Nanobody side chains at the surface of ribosomal protein eS24

The starting design is a nanobody that sits against a strand and a neighboring helix of its target, the small ribosomal subunit protein eS24 from Nitrososphaerota. All structures and binding effects here are computed rather than measured, and may be mistaken.

Target sequence: MNIEVKRDWMNKLLNRRELDLIISYESSTPRRDDVRKLIAEKYGVEVERVIVEKLESMFGTLKAKAHVHIYDTVEDAKRIERRHILRRHGLLEEVGKAG

Starting nanobody: QVQLVESGGGLVQAGGSLRLSCAASGLISSIYEIAWFRRAPGKEREFVAAISWRVVLTYYADSVKGRFTISRDHAKNTVSLQMNSLRPEDTAVYYCAASRRRPEGLAKEPEDYDYWGQGTRVTVSA

Folding the sequences together gives this model.
């Protein structure tokens, strides 16, 4: 899996970094958590600060498009991101012993 | 403690292609980024393309997007720059550079890089 950063800019209204990515893969469509972890490692941030808002495969190719947000803190992400996005990232406040 | 050796430069007609290589040796486990920069006559060094060493993540200058491809040879500790659809304005000395520091975001400035190669000349004739 190879990631190309097409755009990287700071959204000053929402105080977050925004990335547009093209992801090339060989056999299986990239998973959101895999993209999230690679971006966290590249930018040197905790994975919880990285939100993959969109991840869509491009039919007829071995490529996917992604849009990613990086916040200063996980609390900022929880305050700003839509609820279903937070749920997909395990960031909704919940009490439990889920594995 | 990192040595970089570029190769592959030469003379080519506009519209043609060249492939540059950068061989890295020494303490390469400490590298975070490898990039290509270029310097045209009378100008300062400008960013061309980079690859993050620890994750396969690439980024490009706007002027080369869609024409140049940076890649890593996993087996040989080399980084290549495939340059297609070359234009006379691509004429420059091309430098390979490496950073031992984790950048905050994209490392597009010469000061982001600690080690530099000697450069390889690319000339694109009209």

Numbering runs sequentially along each chain, with no antibody scheme. The nanobody's CDR2 loop pairs backbone to backbone with the target strand at I3 and V5. On the helix, target K42 meets all three CDR loops. Each candidate is ranked against the working design, the best sequence up to that point.

What happens with E33R in CDR1 and S52G in CDR2, which replace a salt bridge and a hydrogen bond to target K42? The predicted effect is strongly negative, and no reliable pose emerges. The lysine would lose two partners and face a positive charge, a likely cost, though the changes cannot be judged separately.

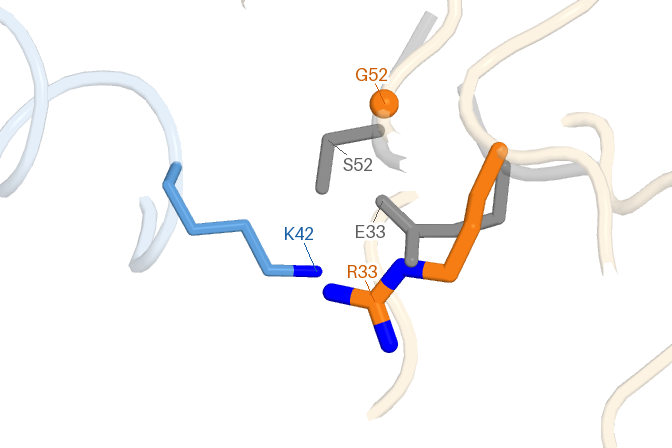
E33R and S52G overlaid on the starting pose near target K42, with old side chains gray, new ones orange and target residues blue. The close-ups each come from a single predicted structure, whose polar contacts are dashed; the text follows the consensus of the predictions, so the two can differ.

How about V56G with R100N? In CDR2, V56 rests on target N2 and shares a backbone hydrogen bond with I3, while R100 in CDR3 has no lasting contact. The pair is predicted to strengthen binding and enters the working design. G56 only grazes target I3 and N100 has no steady partner, but binder R102 gains a hydrogen bond to the backbone of target K42. Glycine may let the loop settle differently, though either change could be responsible.

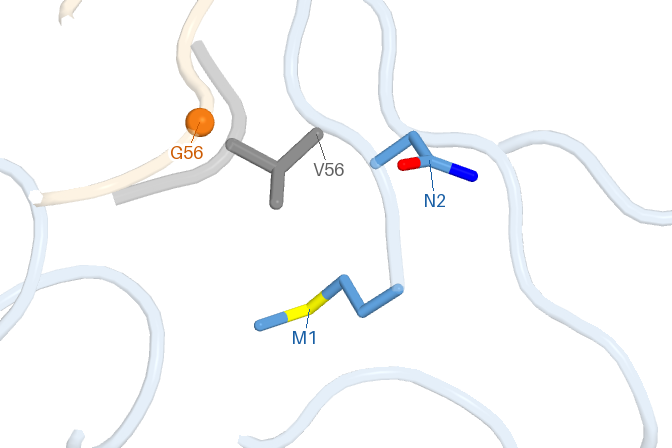
V56G beside target M1 and N2.

What do the aromatics G56F and R102Y do? G56 lies lightly against target I3, while R102 in CDR3 hydrogen-bonds to the backbone of target E41 and K42 and leans on G44. Together they are predicted to weaken binding sharply, leaving the pose uncertain. Tyrosine probably cannot reproduce arginine's bonds at the helix end, and phenylalanine may add crowding.

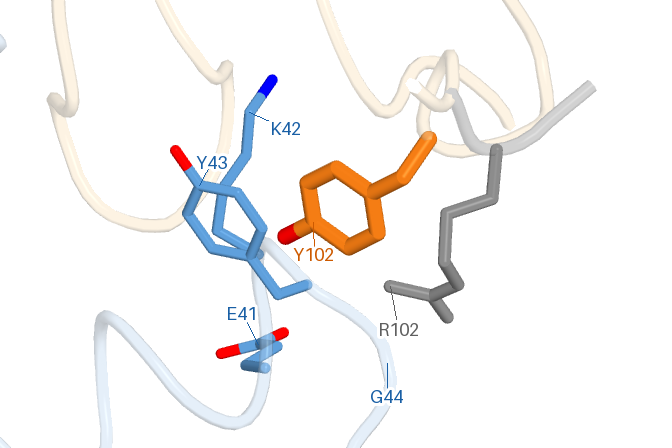
R102Y beside target E41, K42, Y43 and G44.

What if R102I alone replaces that arginine at the helix end? The predicted effect is strongly negative. I102 keeps no steady contact with the target. Backbone carbonyls at the end of a helix suit a positive hydrogen-bond donor, which likely explains why a short hydrocarbon is a poor substitute.

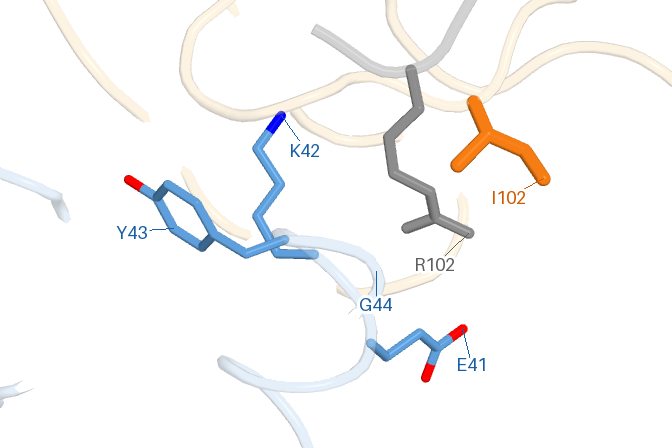
R102I with target E41, K42, Y43 and G44.

How does L106Y fare, at a CDR3 leucine nestled against target V5 and D8? It is predicted to weaken binding greatly. The nanobody has no dependable placement, so it is only an inference that the larger, more polar ring fits this spot badly.

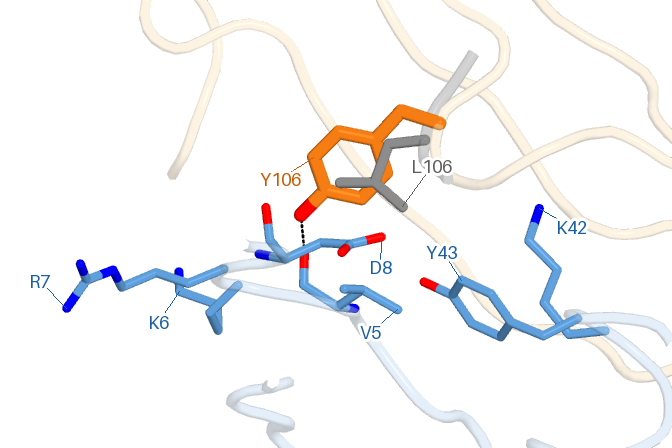
L106Y among target V5, K6, R7, D8, K42 and Y43.

What comes of T58I, where the CDR2 backbone pairs with target I3 and V5? The predicted effect is negative. I58 keeps the pairing and adds packing against target E4, so the contacts do not explain the decline.

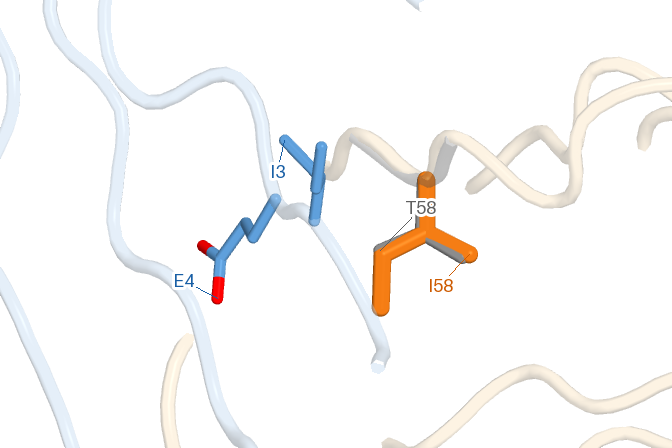
T58I next to target I3 and E4.

And Y59Q next door, at a tyrosine that only brushes target V5 and K42? This candidate is predicted to weaken binding severely and yields no trustworthy pose. The ring may support the nanobody's own loops in a way its light target contacts do not reveal.

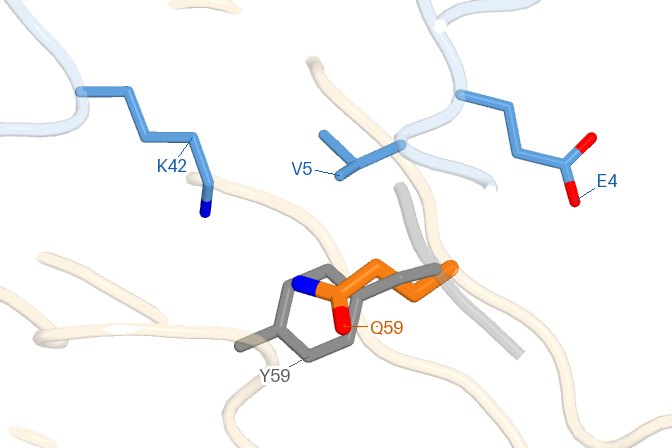
Y59Q near target E4, V5 and K42.

What follows when S52Y and R102T replace the serine bonded to target K42 and the arginine bonded to the helix backbone? The predicted effect is large and negative, with no clear pose. Tyrosine may crowd the lysine, and threonine is probably too short to reach the helix end.

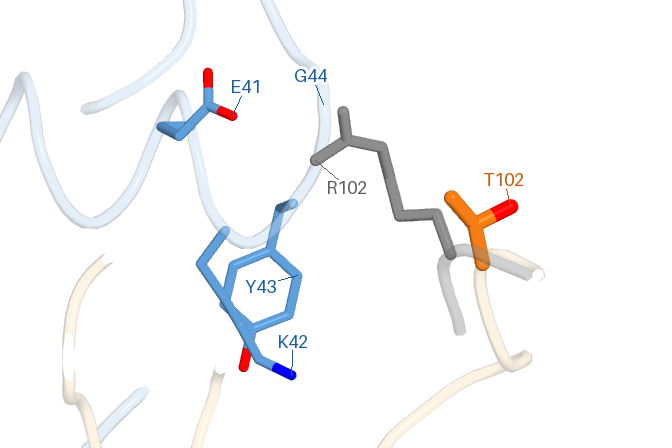
R102T overlaid on the earlier pose, with target E41, K42, Y43 and G44.

How do S52D and R102L do at those same helix contacts? They are predicted to weaken binding greatly, and the placement is again unreliable. Aspartate could in principle pair with target K42, but any benefit may be hidden by leucine's inability to replace the arginine's hydrogen bonds.

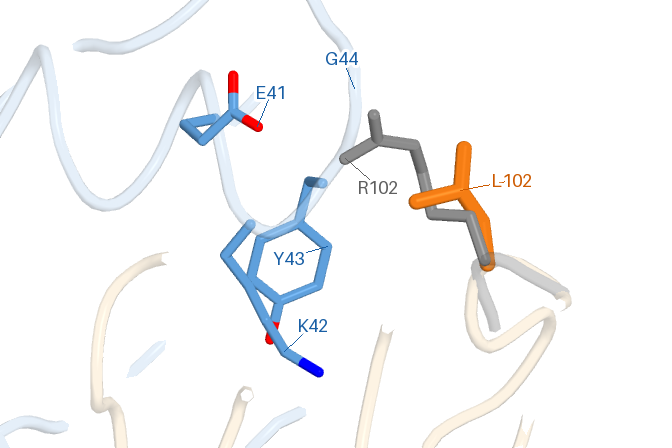
R102L overlaid on the earlier pose, beside target E41, K42, Y43 and G44.

What does G105L do in CDR3, where glycine skims target D8, R17, K42 and Y43? Its predicted effect is strongly negative. L105 retains only a faint contact with target R17, suggesting that a bulky side chain holds the loop away from the surface.

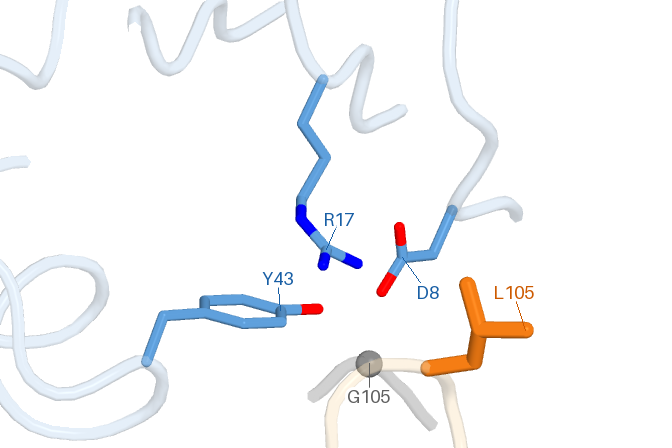
G105L near target D8, R17 and Y43.

What about L57F, at a CDR2 leucine lying against target I3, V5 and K42? This change is predicted to strengthen binding and is carried forward. F57 keeps those neighbors and also reaches target L38 and I39, apparently filling more of the hydrophobic groove between strand and helix.

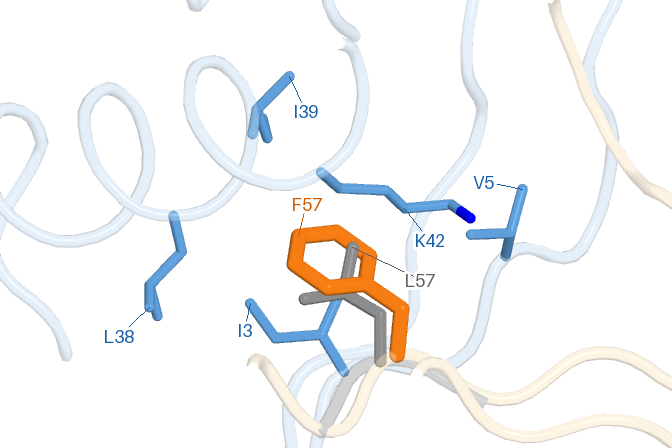
L57F among target I3, V5, L38, I39 and K42.

What if F57I replaces that ring in the groove, while E104F changes a CDR3 residue whose backbone hydrogen-bonds to target R17? The predicted effect is strongly negative, and no convincing pose appears. Altered groove packing or the loss of an acid near the target arginine could each contribute.

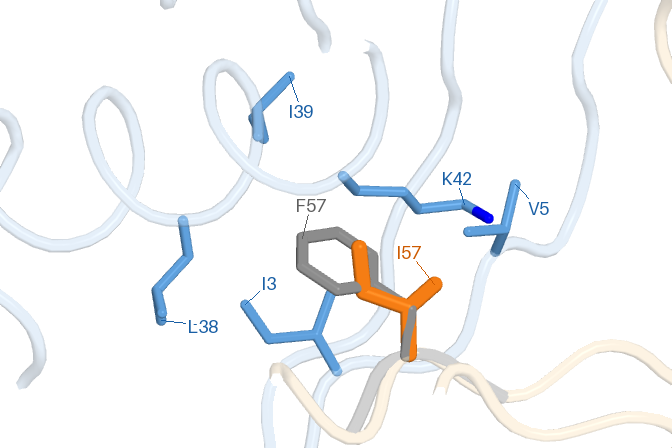
F57I overlaid on the earlier pose, with target I3, V5, L38, I39 and K42.

How does S52Q alone compare with the serine that hydrogen-bonds to target K42? It is predicted to weaken binding sharply. Q52 makes only glancing contact with target E41 and K42. Binder G56 and G105 gain backbone bonds, but V55 loses its packing on those two helix residues and R102 its bond to target K42. The site seems too tight for a longer side chain, even a polar one.

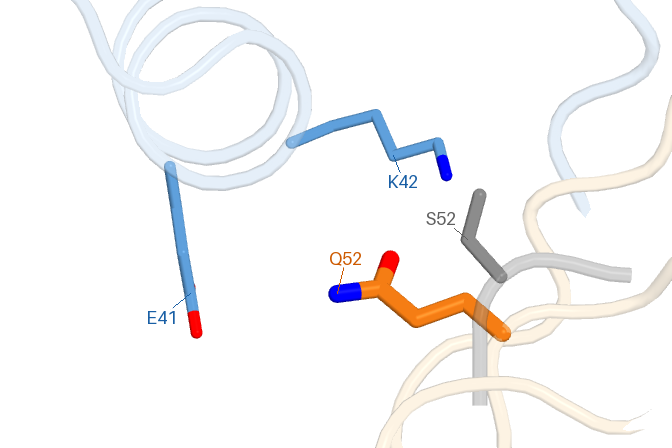
S52Q beside target E41 and K42.

What about S52L with T58I, changing both that partner of target K42 and the threonine paired with target I3 and V5? Here the predicted effect is strongly negative. L52 presses on the lysine without a hydrogen bond, while I58 keeps its pairing and touches target N2. New hydrogen bonds appear elsewhere, but binder V55 and F57 lose some helix packing, consistent with bulk at position 52 disturbing the fit.

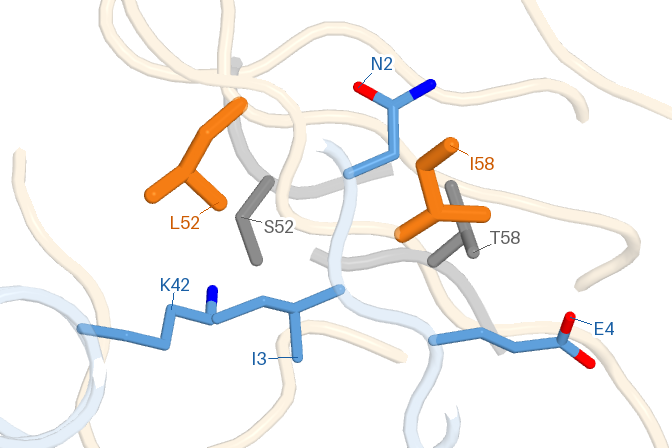
T58I and S52L with target N2, I3, E4 and K42.

Where do F57P and R102K lead, replacing the ring in the groove and the arginine at the helix end? They are predicted to weaken binding greatly, with no reliable pose. Proline may distort the CDR2 strand, and lysine keeps the charge but lacks arginine's broad array of hydrogen-bond donors. Neither change is isolated here.

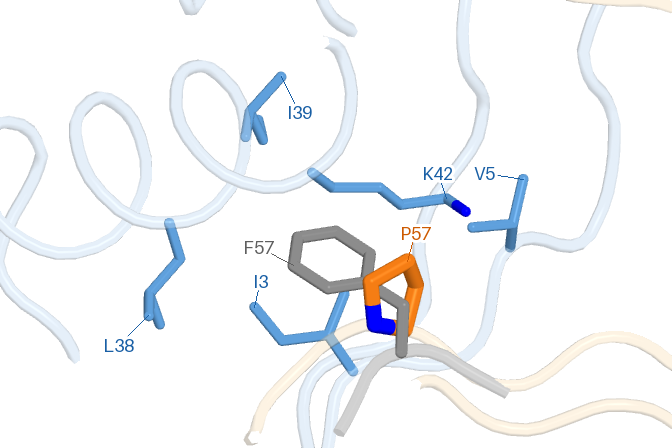
F57P overlaid on the earlier pose, among target I3, V5, L38, I39 and K42.

What happens with R54H and G56L in CDR2, where R54 grazes target E41 and G56 brushes target N2 and I3? The predicted effect is large and negative. H54 has no steady contact, while L56 rests on target N2 and bonds to the I3 backbone. In CDR3, G105 gains a bond, but R102 loses part of its hold on the helix end and E104 its bond to target R17. A closer fit at the strand may come at CDR3's expense.

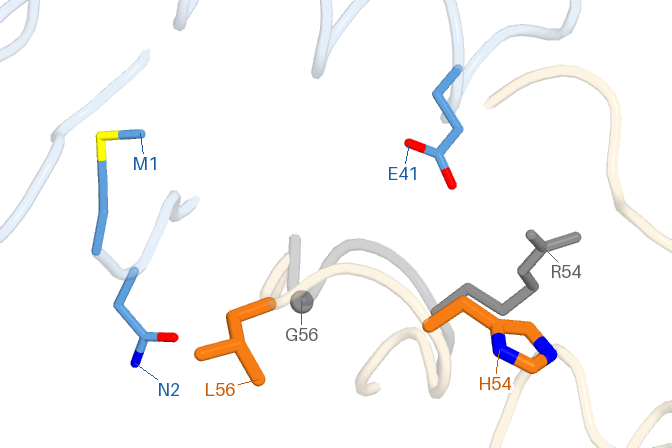
G56L and R54H near target M1, N2 and E41.

How does F57I fare with E104D, replacing the groove's phenylalanine and the glutamate whose backbone bonds to target R17? The predicted effect is positive, and both changes join the working design. I57 keeps the groove contacts except target V5, and D104 forms a salt bridge with R17. Binder S52 now also packs against target K42, while binder K65 sits near the like-charged target K6. The earlier F57I candidate differs only at position 104, so aspartate is favored over phenylalanine there, probably for its charge. Whether isoleucine itself helps is unresolved.

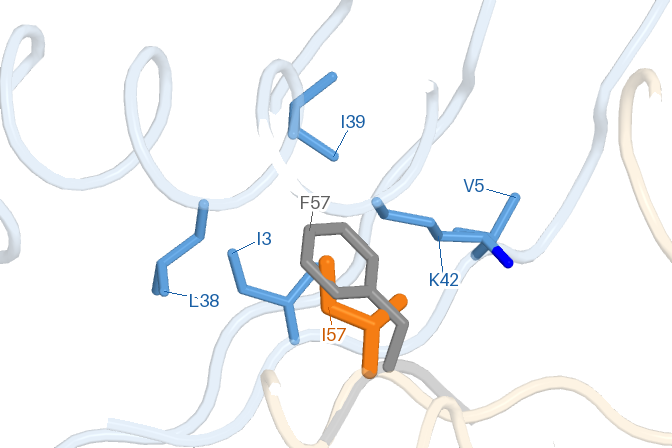
F57I among target I3, V5, L38, I39 and K42.

What do E33D and R102E do, shortening the acid paired with target K42 and reversing the charge at the helix end? They are predicted to weaken binding severely. D33 keeps the salt bridge, but E102 merely brushes target G44. That points to the lost arginine as the likelier cause, without clearing E33D.

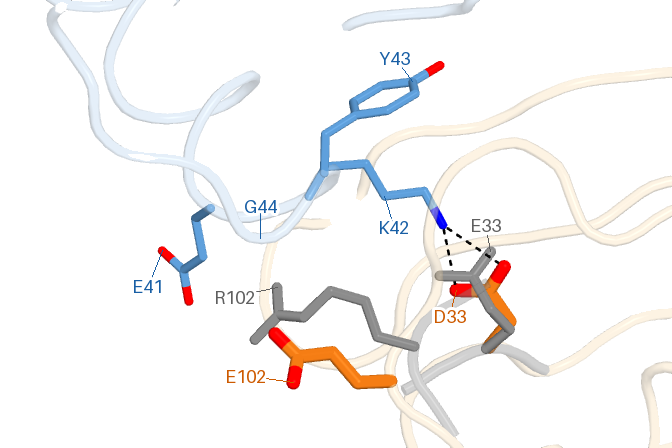
R102E and E33D with target E41, K42, Y43 and G44.

The best design in the series carries V56G, L57I, R100N and E104D. It has a confidently modelled interface and is predicted to bind far better than the start.

Final nanobody: QVQLVESGGGLVQAGGSLRLSCAASGLISSIYEIAWFRRAPGKEREFVAAISWRVGITYYADSVKGRFTISRDHAKNTVSLQMNSLRPEDTAVYYCAASNRRPDGLAKEPEDYDYWGQGTRVTVSA

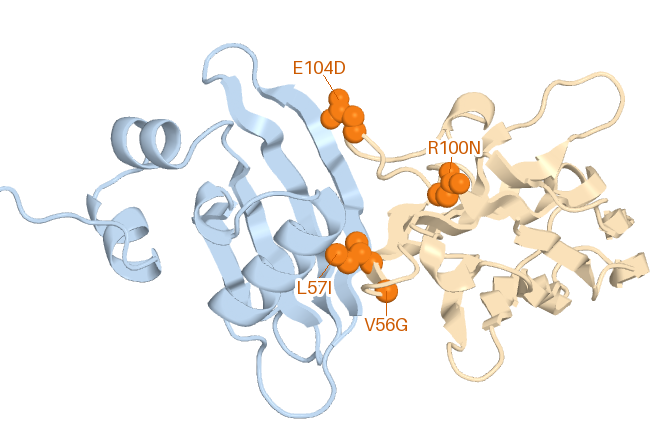
The final complex, with the target pale blue, the nanobody pale orange and side chains that differ from the start as orange spheres.

The predictions favor a binder that surrounds target K42, with an acid at position 33 and a small hydrogen-bonding serine at 52. They favor arginine at 102 for the backbone at the helix end, and aspartate at 104 facing target R17. Hydrophobic side chains supply the packing: V55 on the helix, isoleucine or phenylalanine at 57 in the groove, and L106 against target V5 and D8. Binder T58 pairs with the strand, and Y60 rests on target E4.

They disfavor larger side chains at binder positions 52 and 105, replacing R102, and the swaps T58I, Y59Q and L106Y. Bulk at 56 is also suspect, though it is tested only alongside other changes.